Researcher: The target is a DNA-binding helix-turn-helix protein from Eubacteriales.

Target sequence: MENMVINTETVVCRLKEVRIGLGLTQRQVAEGADINVRTLINIEKGRAIPNLLYAMKIAKFLGMRVEEVFEYR

Starting nanobody, numbered sequentially along the chain: EVQLVESGGGVVQPGGSLRLSCAASGFIFSTLNLYWYRQAAGIERELIASIFDNGRTYYVDSVKGRFTISRDNSENTMYLQMNSLRAEDTGLYYCAAAEKLGGGKFNVYWGQGTLVTVSS

Predicted structure:
């Protein structure tokens, strides 16, 4: 199974939709959440699941609840 | 019809103060996340302050300690108190509102902007 990871037991990331909807760059979100830009980019692309601290910092900056940005399915 | 209308912009000397208002209509105001953005000539619009439906605030470093965002849900109005103004604060100031639709989805609405000029 080369192509797709089925996310039935993992985190669905809505970071890109929220960020773009608020007119923010990846750099602005990383700075506002006080996390490394490369880490934010990887989280947004689904290449990394943020630890709890990072998820809370991102959600706090965006004015969203954690589960509104990072939904467990 | 939903609407956001900014007011309170003007010309002020460095070190001066201004208070911006953003009057909202057509929303359930208490549920909105509210934002101030600014745009200087030739620069991308930047977020400078936020106030969320639970009252929590956020400021970018460049305005922290000088600007205060607030909301009055009974007046359907958000404010930005700007103190110790500097030339670099010159720009067009926009309010924005995020209307949550549930499930992590939202709509964003923008005001027309109000001009702040800090002239030395």
């Amino acid at each position: 199974m080369e192509n797709m990871v089925i996310n039935t037991e993992t985190v669905v990331c809505r970071l890109k939709e929220v960020r773009i909807g608020l007119g923010l760059t990846q750099r602005q979100v990383a700075e506002g959440a006080d996390i490394n830009v490369r880490t934010l980019i990887n989280i947004e692309k689904g290449r990394a699941i943020p630890n709890l601290l990072y998820a809370m910092k991102i959600a706090k900056f965006l004015g969203m609840r954690v589960e509104e940005v990072f939904e467990y399915r | 019809e939903v609407q956001l209308v900014e007011s309170g912009g003007g010309v002020v000397q460095p070190g001066g103060s201004l208070r911006l208002s953003c009057a909202a209509s057509g929303f359930i105001f208490s549920t909105l996340n509210l934002y101030w953005y600014r745009q200087a000539a030739g620069i991308e619009r930047e977020l400078i302050a936020s106030i969320f439906d639970n009252g929590r605030t956020y400021y970018v470093d460049s305005v922290k300690g000088r600007f205060t965002i607030s909301r009055d849900n009974s007046e359907n109005t958000m404010y930005l108190q700007m103190n110790s103004l500097r030339a670099e604060d010159t720009g067009l100031y926009y309010c924005a509102a995020a209307e949550k639709l549930g499930g992590g989805k939202f709509n964003v609405y923008w005001g027309q902007g109000t001009l702040v000029t800090v002239s030395s």

Modeller: Every structure and outcome here is a computed prediction, and none has been confirmed by experiment.

Researcher: Would the nanobody's N33T variant bind the target better or worse than the starting sequence?

Modeller: Neither; it is predicted to bind about the same. In CDR1, asparagine and threonine both hydrogen-bond to the backbone of target G63, so either small polar side chain seems to serve. The starting design remains the parent sequence.

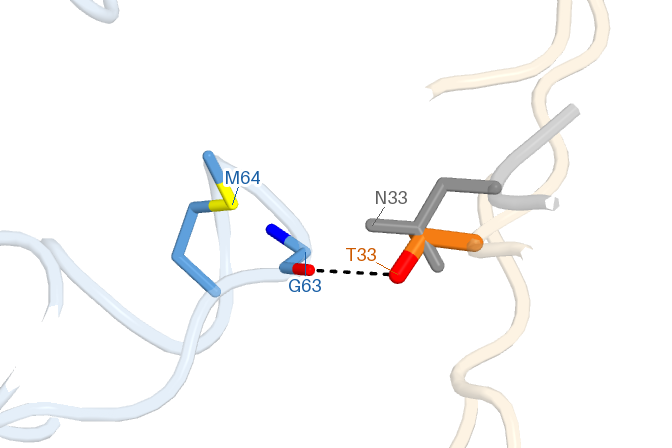
N33T beside target G63 and M64, with the old side chain gray, the new one orange and target residues blue. Here and below, any dashes link polar atoms that lie close in one sampled model; the discussion ignores those that don't recur across predictions.

Researcher: Could Y58I+F106Y boost binding?

Modeller: No, predicted binding falls, so neither is kept. In the parent sequence, Y58 in CDR2 rests on target F61, and F106 in CDR3 covers target V18, G21 and L22. The variant cannot be placed reliably, and either replacement might disturb this nonpolar packing.

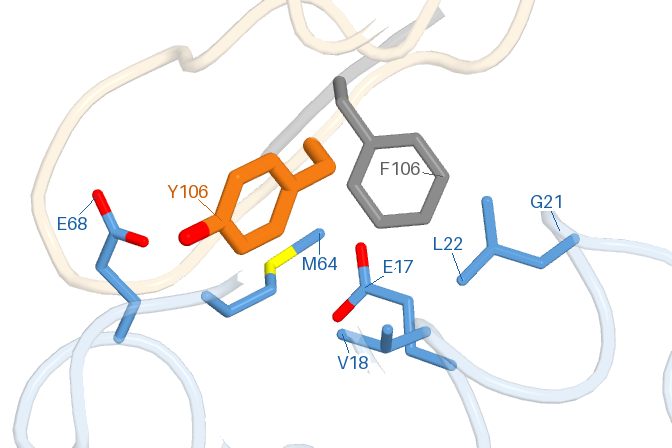
F106Y near target V18, G21 and L22.

Researcher: Does I28T+Y58N+K105I improve recognition of the target?

Modeller: Yes, predicted recognition improves greatly, making this the parent sequence. Binder residue 58 moves from target F61 to K60, while T28 and I105 make no lasting contact. Binder Y35 gains a hydrogen bond to the backbone of target L62, and binder R56 loses a like-charge encounter with target K60. Both effects could help, but no single replacement can be credited.

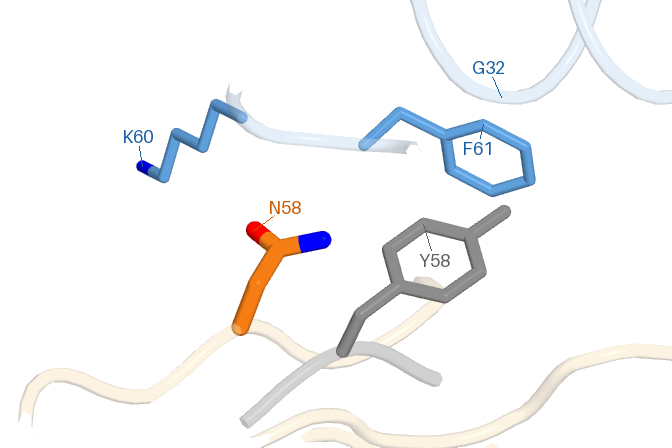
Y58N near target G32, K60 and F61.

Researcher: Is D53S+K100R+G103K likely to strengthen binding?

Modeller: No, it is predicted to weaken it and is set aside. Arginine preserves binder K100's salt bridge to target E68, but serine loses binder D53's bridge to target R65, and K103 finds no steady partner. Added positive charge near the target's arginines may be unfavorable.

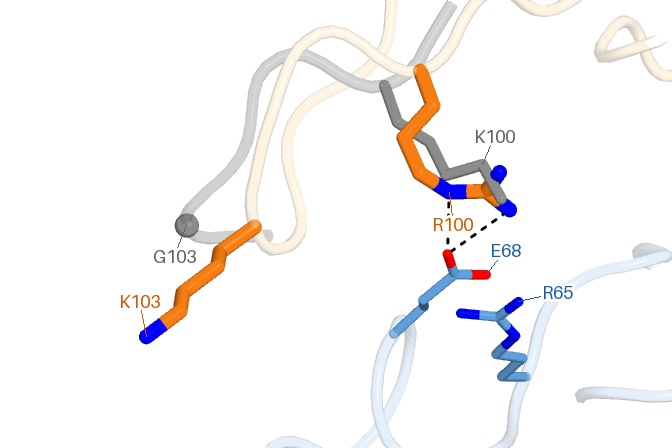
K100R and G103K with target R65 and E68.

Researcher: Would S50R+G103P+F106P bind better or worse than the parent sequence?

Modeller: Far worse, by prediction, with no dependable bound arrangement. Binder S50 only grazes target K60 and G63, where arginine might be crowded or repelled. The prolines could distort CDR3, and one removes the ring lying against target M64.

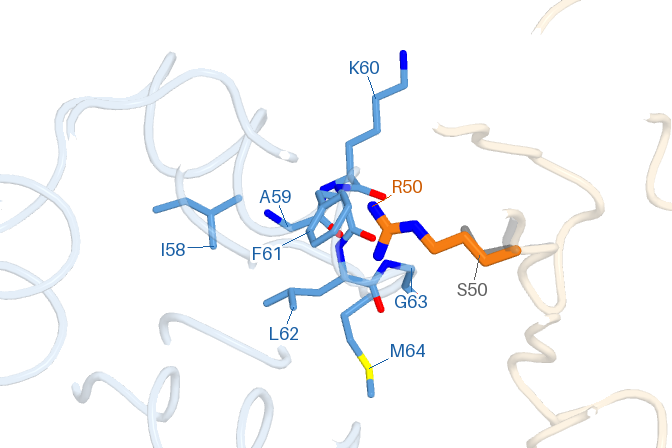
S50R overlaid on the parent's pose, near target K60, F61 and G63.

Researcher: Could L34F+V108L raise affinity?

Modeller: No, expected affinity drops. Binder residue 34 has no steady target contact in either form. At 108, valine touches target G21 and L22, whereas leucine reaches only L22, and binder W110 loses its own contact there. Leucine may fit poorly, though L34F could contribute.

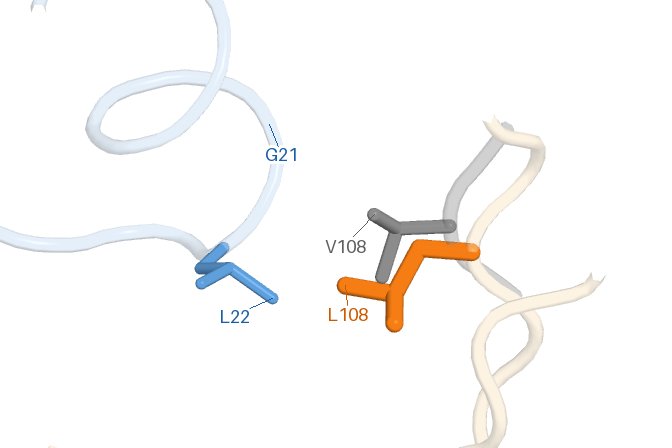
V108L beside target G21 and L22.

Researcher: Does Y35R+G104M confer better recognition?

Modeller: No, modelled recognition worsens sharply, and the binder's placement becomes uncertain. Binder Y35 lies against target L22 and hydrogen-bonds to the backbone of L62 and G63, while binder G104 only brushes target R14. Arginine plausibly suits the nonpolar L22 badly, but the two replacements are not separated.

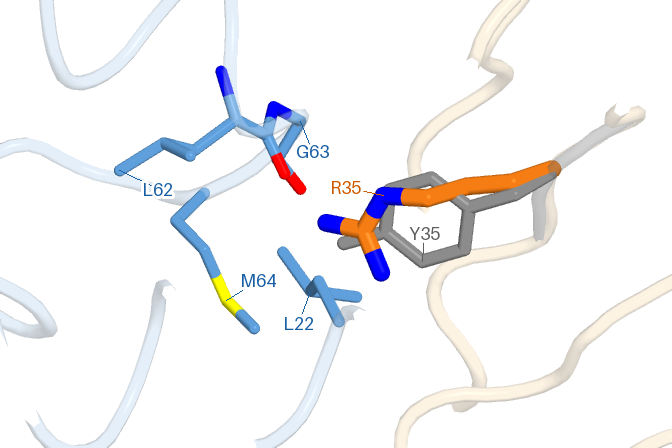
Y35R overlaid on the parent's pose, with target L22, L62 and G63.

Researcher: Is Y35D+F52P+F106H likely to tighten binding?

Modeller: No, predicted binding is much weaker, and no convincing complex emerges. Three binder rings are replaced: Y35 on target L22, F52 along target G63 to R65, and F106 on target M64. Losing so much hydrophobic surface together probably undermines the interface.

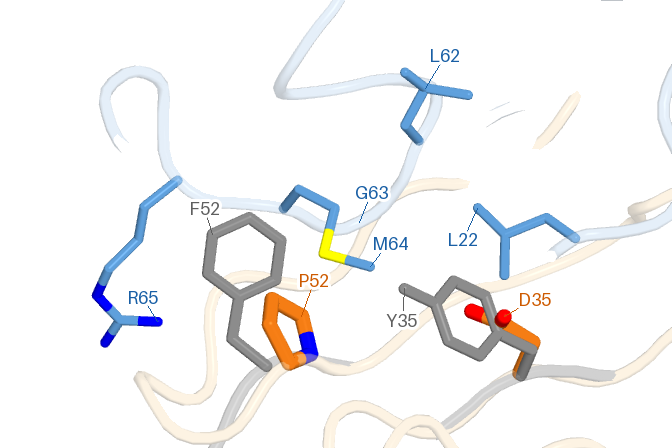
Y35D and F52P overlaid on the parent's pose, near target L22, G63, M64 and R65.

Researcher: Would G104Y bind better or worse than the parent sequence?

Modeller: Neither; the prediction is about level, so glycine stays. Glycine scarcely reaches target R14, while tyrosine lies against both R14 and E71. Extra contact here apparently adds little.

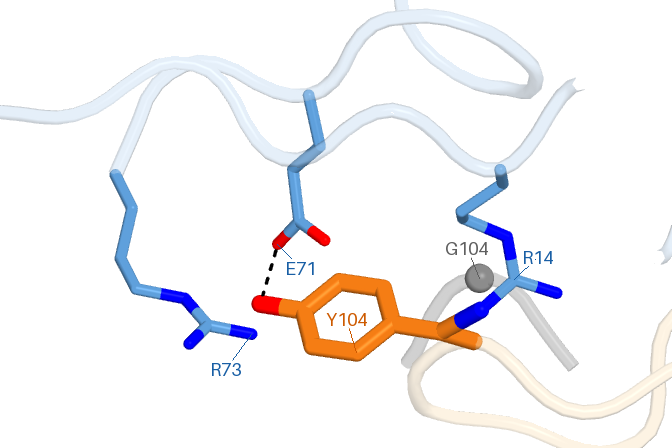
G104Y with target R14, E71 and R73.

Researcher: Could A98L boost binding?

Modeller: Yes, predicted binding rises, and A98L joins the parent sequence. In CDR3, alanine just grazes target M64, whereas the longer leucine reaches target L22. The binder shifts: its Y35 loses hydrogen bonds to the target backbone, its R56 gains one to the backbone of target K60, and its F52 meets target L62. Better hydrophobic coverage of L22 may drive the gain.

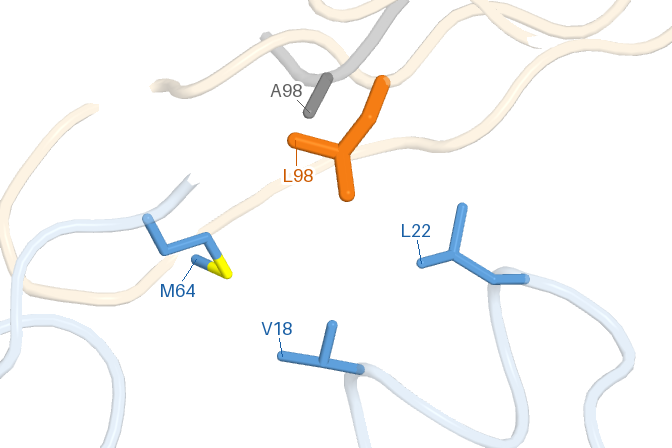
A98L near target V18, L22 and M64.

Researcher: Does N58Y+I105K improve recognition?

Modeller: Yes, predicted recognition improves, and both starting residues return to the parent sequence. Binder N58 only skims target K60 and F61, while tyrosine settles against G32 and F61. Residue 105 has no steady contact either way, so the ring is the likelier cause. The opposite replacements were part of an earlier gain, so their effect may depend on the surrounding sequence.

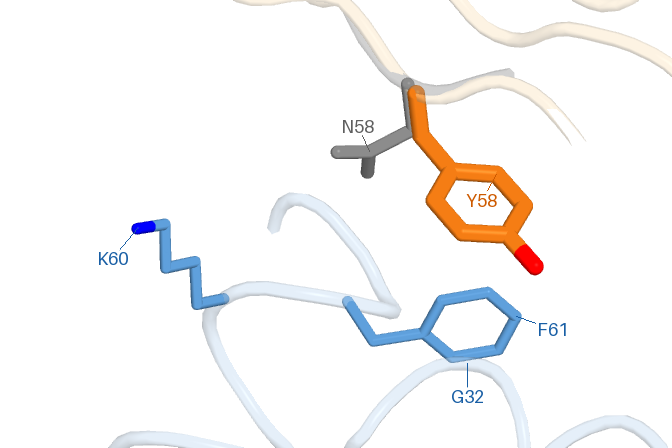
N58Y beside target G32, K60 and F61.

Researcher: Is Y58A+F106V likely to strengthen binding?

Modeller: No, it is expected to weaken it. Alanine gives up tyrosine's contacts with target G32 and F61, and valine keeps target V18 but loses E17. Both side chains seem too small to stand in for rings, though their separate costs are unknown.

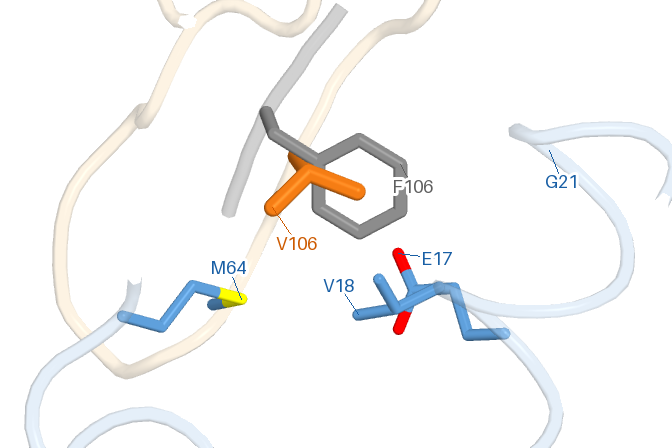
F106V near target E17 and V18.

Researcher: Would F106H+V108Q bind better or worse than the parent sequence?

Modeller: Far worse in the prediction, which yields no trustworthy placement. Binder F106 and V108 together cover target E17, V18, G21 and L22 along one helix. More polar side chains probably match this largely nonpolar face poorly.

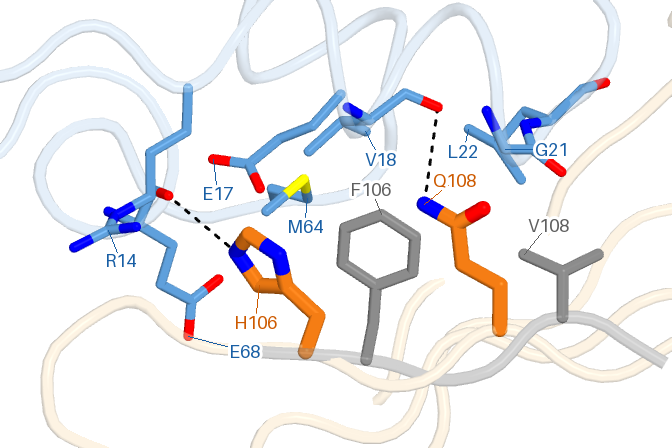
F106H and V108Q with target E17, V18, G21 and L22.

Researcher: Could V108F increase affinity?

Modeller: No, computed affinity stays about level, and valine is retained. Phenylalanine keeps valine's contacts with target G21 and L22 and adds V18. There appears to be room for a ring, but no clear reward.

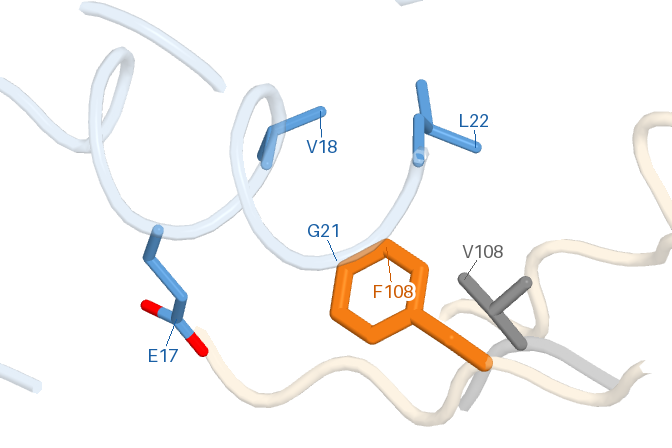
V108F near target V18, G21 and L22.

Researcher: Does F106Y alone improve recognition?

Modeller: No, predicted recognition worsens. Tyrosine keeps the packing against target E17 and V18 and adds hydrogen bonds to their backbone, so the contacts do not explain the decline. Possibly those bonds fail to repay the cost of taking the hydroxyl out of water.

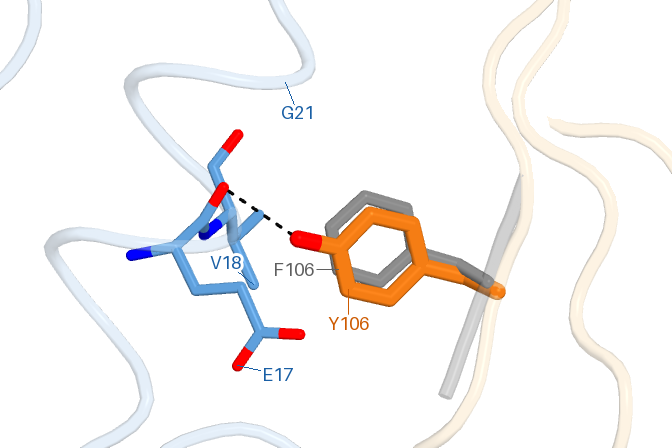
F106Y beside target E17, V18 and G21.

Researcher: Is N33W+G103K+G104W likely to tighten binding?

Modeller: No, modelled binding falls steeply, leaving the complex poorly defined. Binder N33 hydrogen-bonds to the backbone of target G63, and both glycines lightly touch target R14. Bulky replacements could disrupt that bond or restrict the CDR3 loop, although tyrosine alone is tolerated at 104.

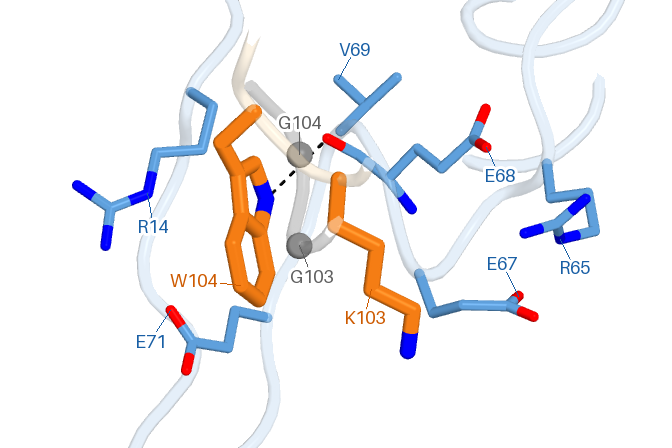
G104W and G103K near target R14, R65 and E68.

Researcher: Would Y35W bind better or worse than the parent sequence?

Modeller: It is predicted to bind far worse. Both rings touch target L22, and binder Y37 even gains contact with target L24, so the contacts offer no clear explanation. The larger ring may fit awkwardly within the interface.

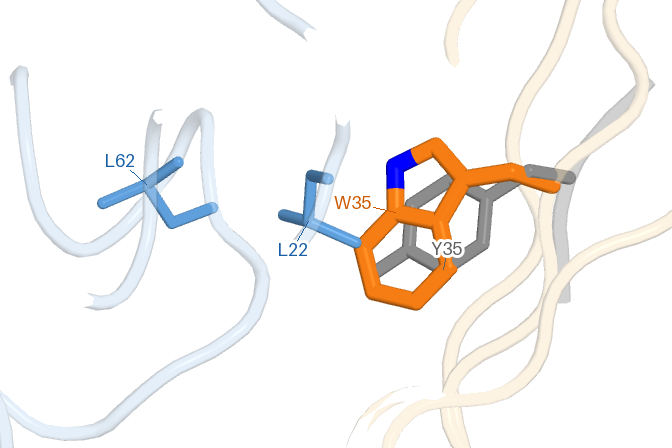
Y35W with target L22 and L62.

Researcher: Could V108L alone boost binding?

Modeller: No, predicted binding drops greatly. Leucine again holds target L22 but loses G21. Binder W110 also leaves target L22, and binder L47 leaves target F61. Since the larger phenylalanine is tolerated, shape probably matters more than size here.

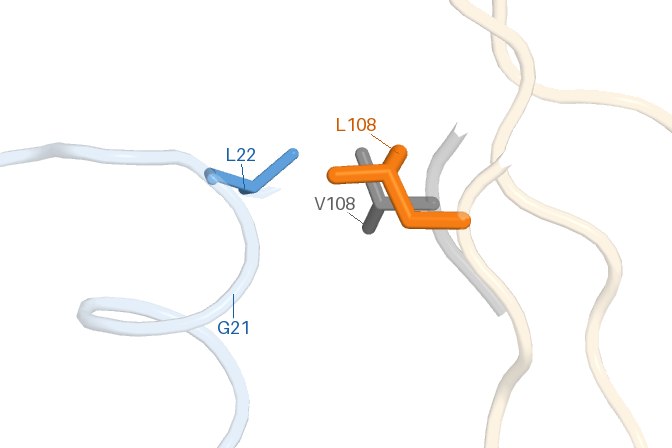
V108L near target G21 and L22.

Researcher: Which design comes out best overall?

Modeller: The one carrying I28T+A98L relative to the start. It is predicted to bind far better than the starting nanobody, with a confidently modelled interface.

Final sequence: EVQLVESGGGVVQPGGSLRLSCAASGFTFSTLNLYWYRQAAGIERELIASIFDNGRTYYVDSVKGRFTISRDNSENTMYLQMNSLRAEDTGLYYCAALEKLGGGKFNVYWGQGTLVTVSS

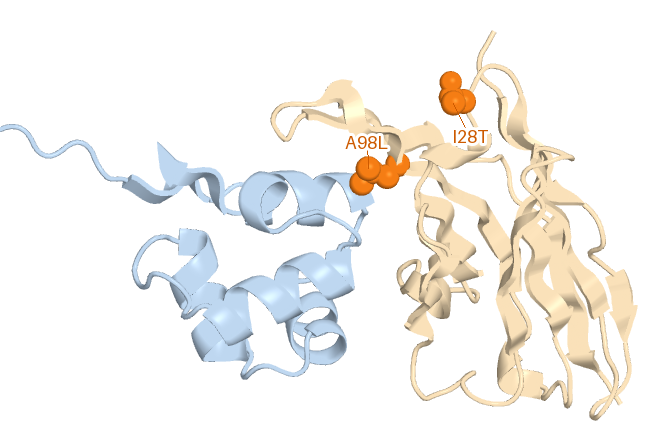
The final complex, with the target pale blue, the binder pale orange and side chains that differ from the start as orange spheres.

Researcher: What does this target want from a binder?

Modeller: The predictions favor close hydrophobic packing around target L22, supplied by binder Y35, L98, V108 and W110. Leucine at 98 is the only replacement that helps when made alone; T28 makes no steady contact, and its contribution is unresolved. Aromatic side chains flank this core, with binder F106 on target E17 and V18, Y58 on target G32 and F61, and F52 on target L62 and G63. Framework L47 adds nonpolar contact with target L24 and F61.

The favored polar contacts mostly involve the target's backbone: binder N33 and K100 bond to G63, Y37 to L22, and R56 to K60. Binder K100 also supplies a positive charge for target E68.

Threonine at binder position 33, tyrosine at 104 and phenylalanine at 108 are tolerated without predicted gain. The predictions disfavor Y35W, F106Y and V108L, conservative as they look, along with combinations that put charged, polar or proline residues at 35, 106 or 108, or shrink the rings at 58 and 106.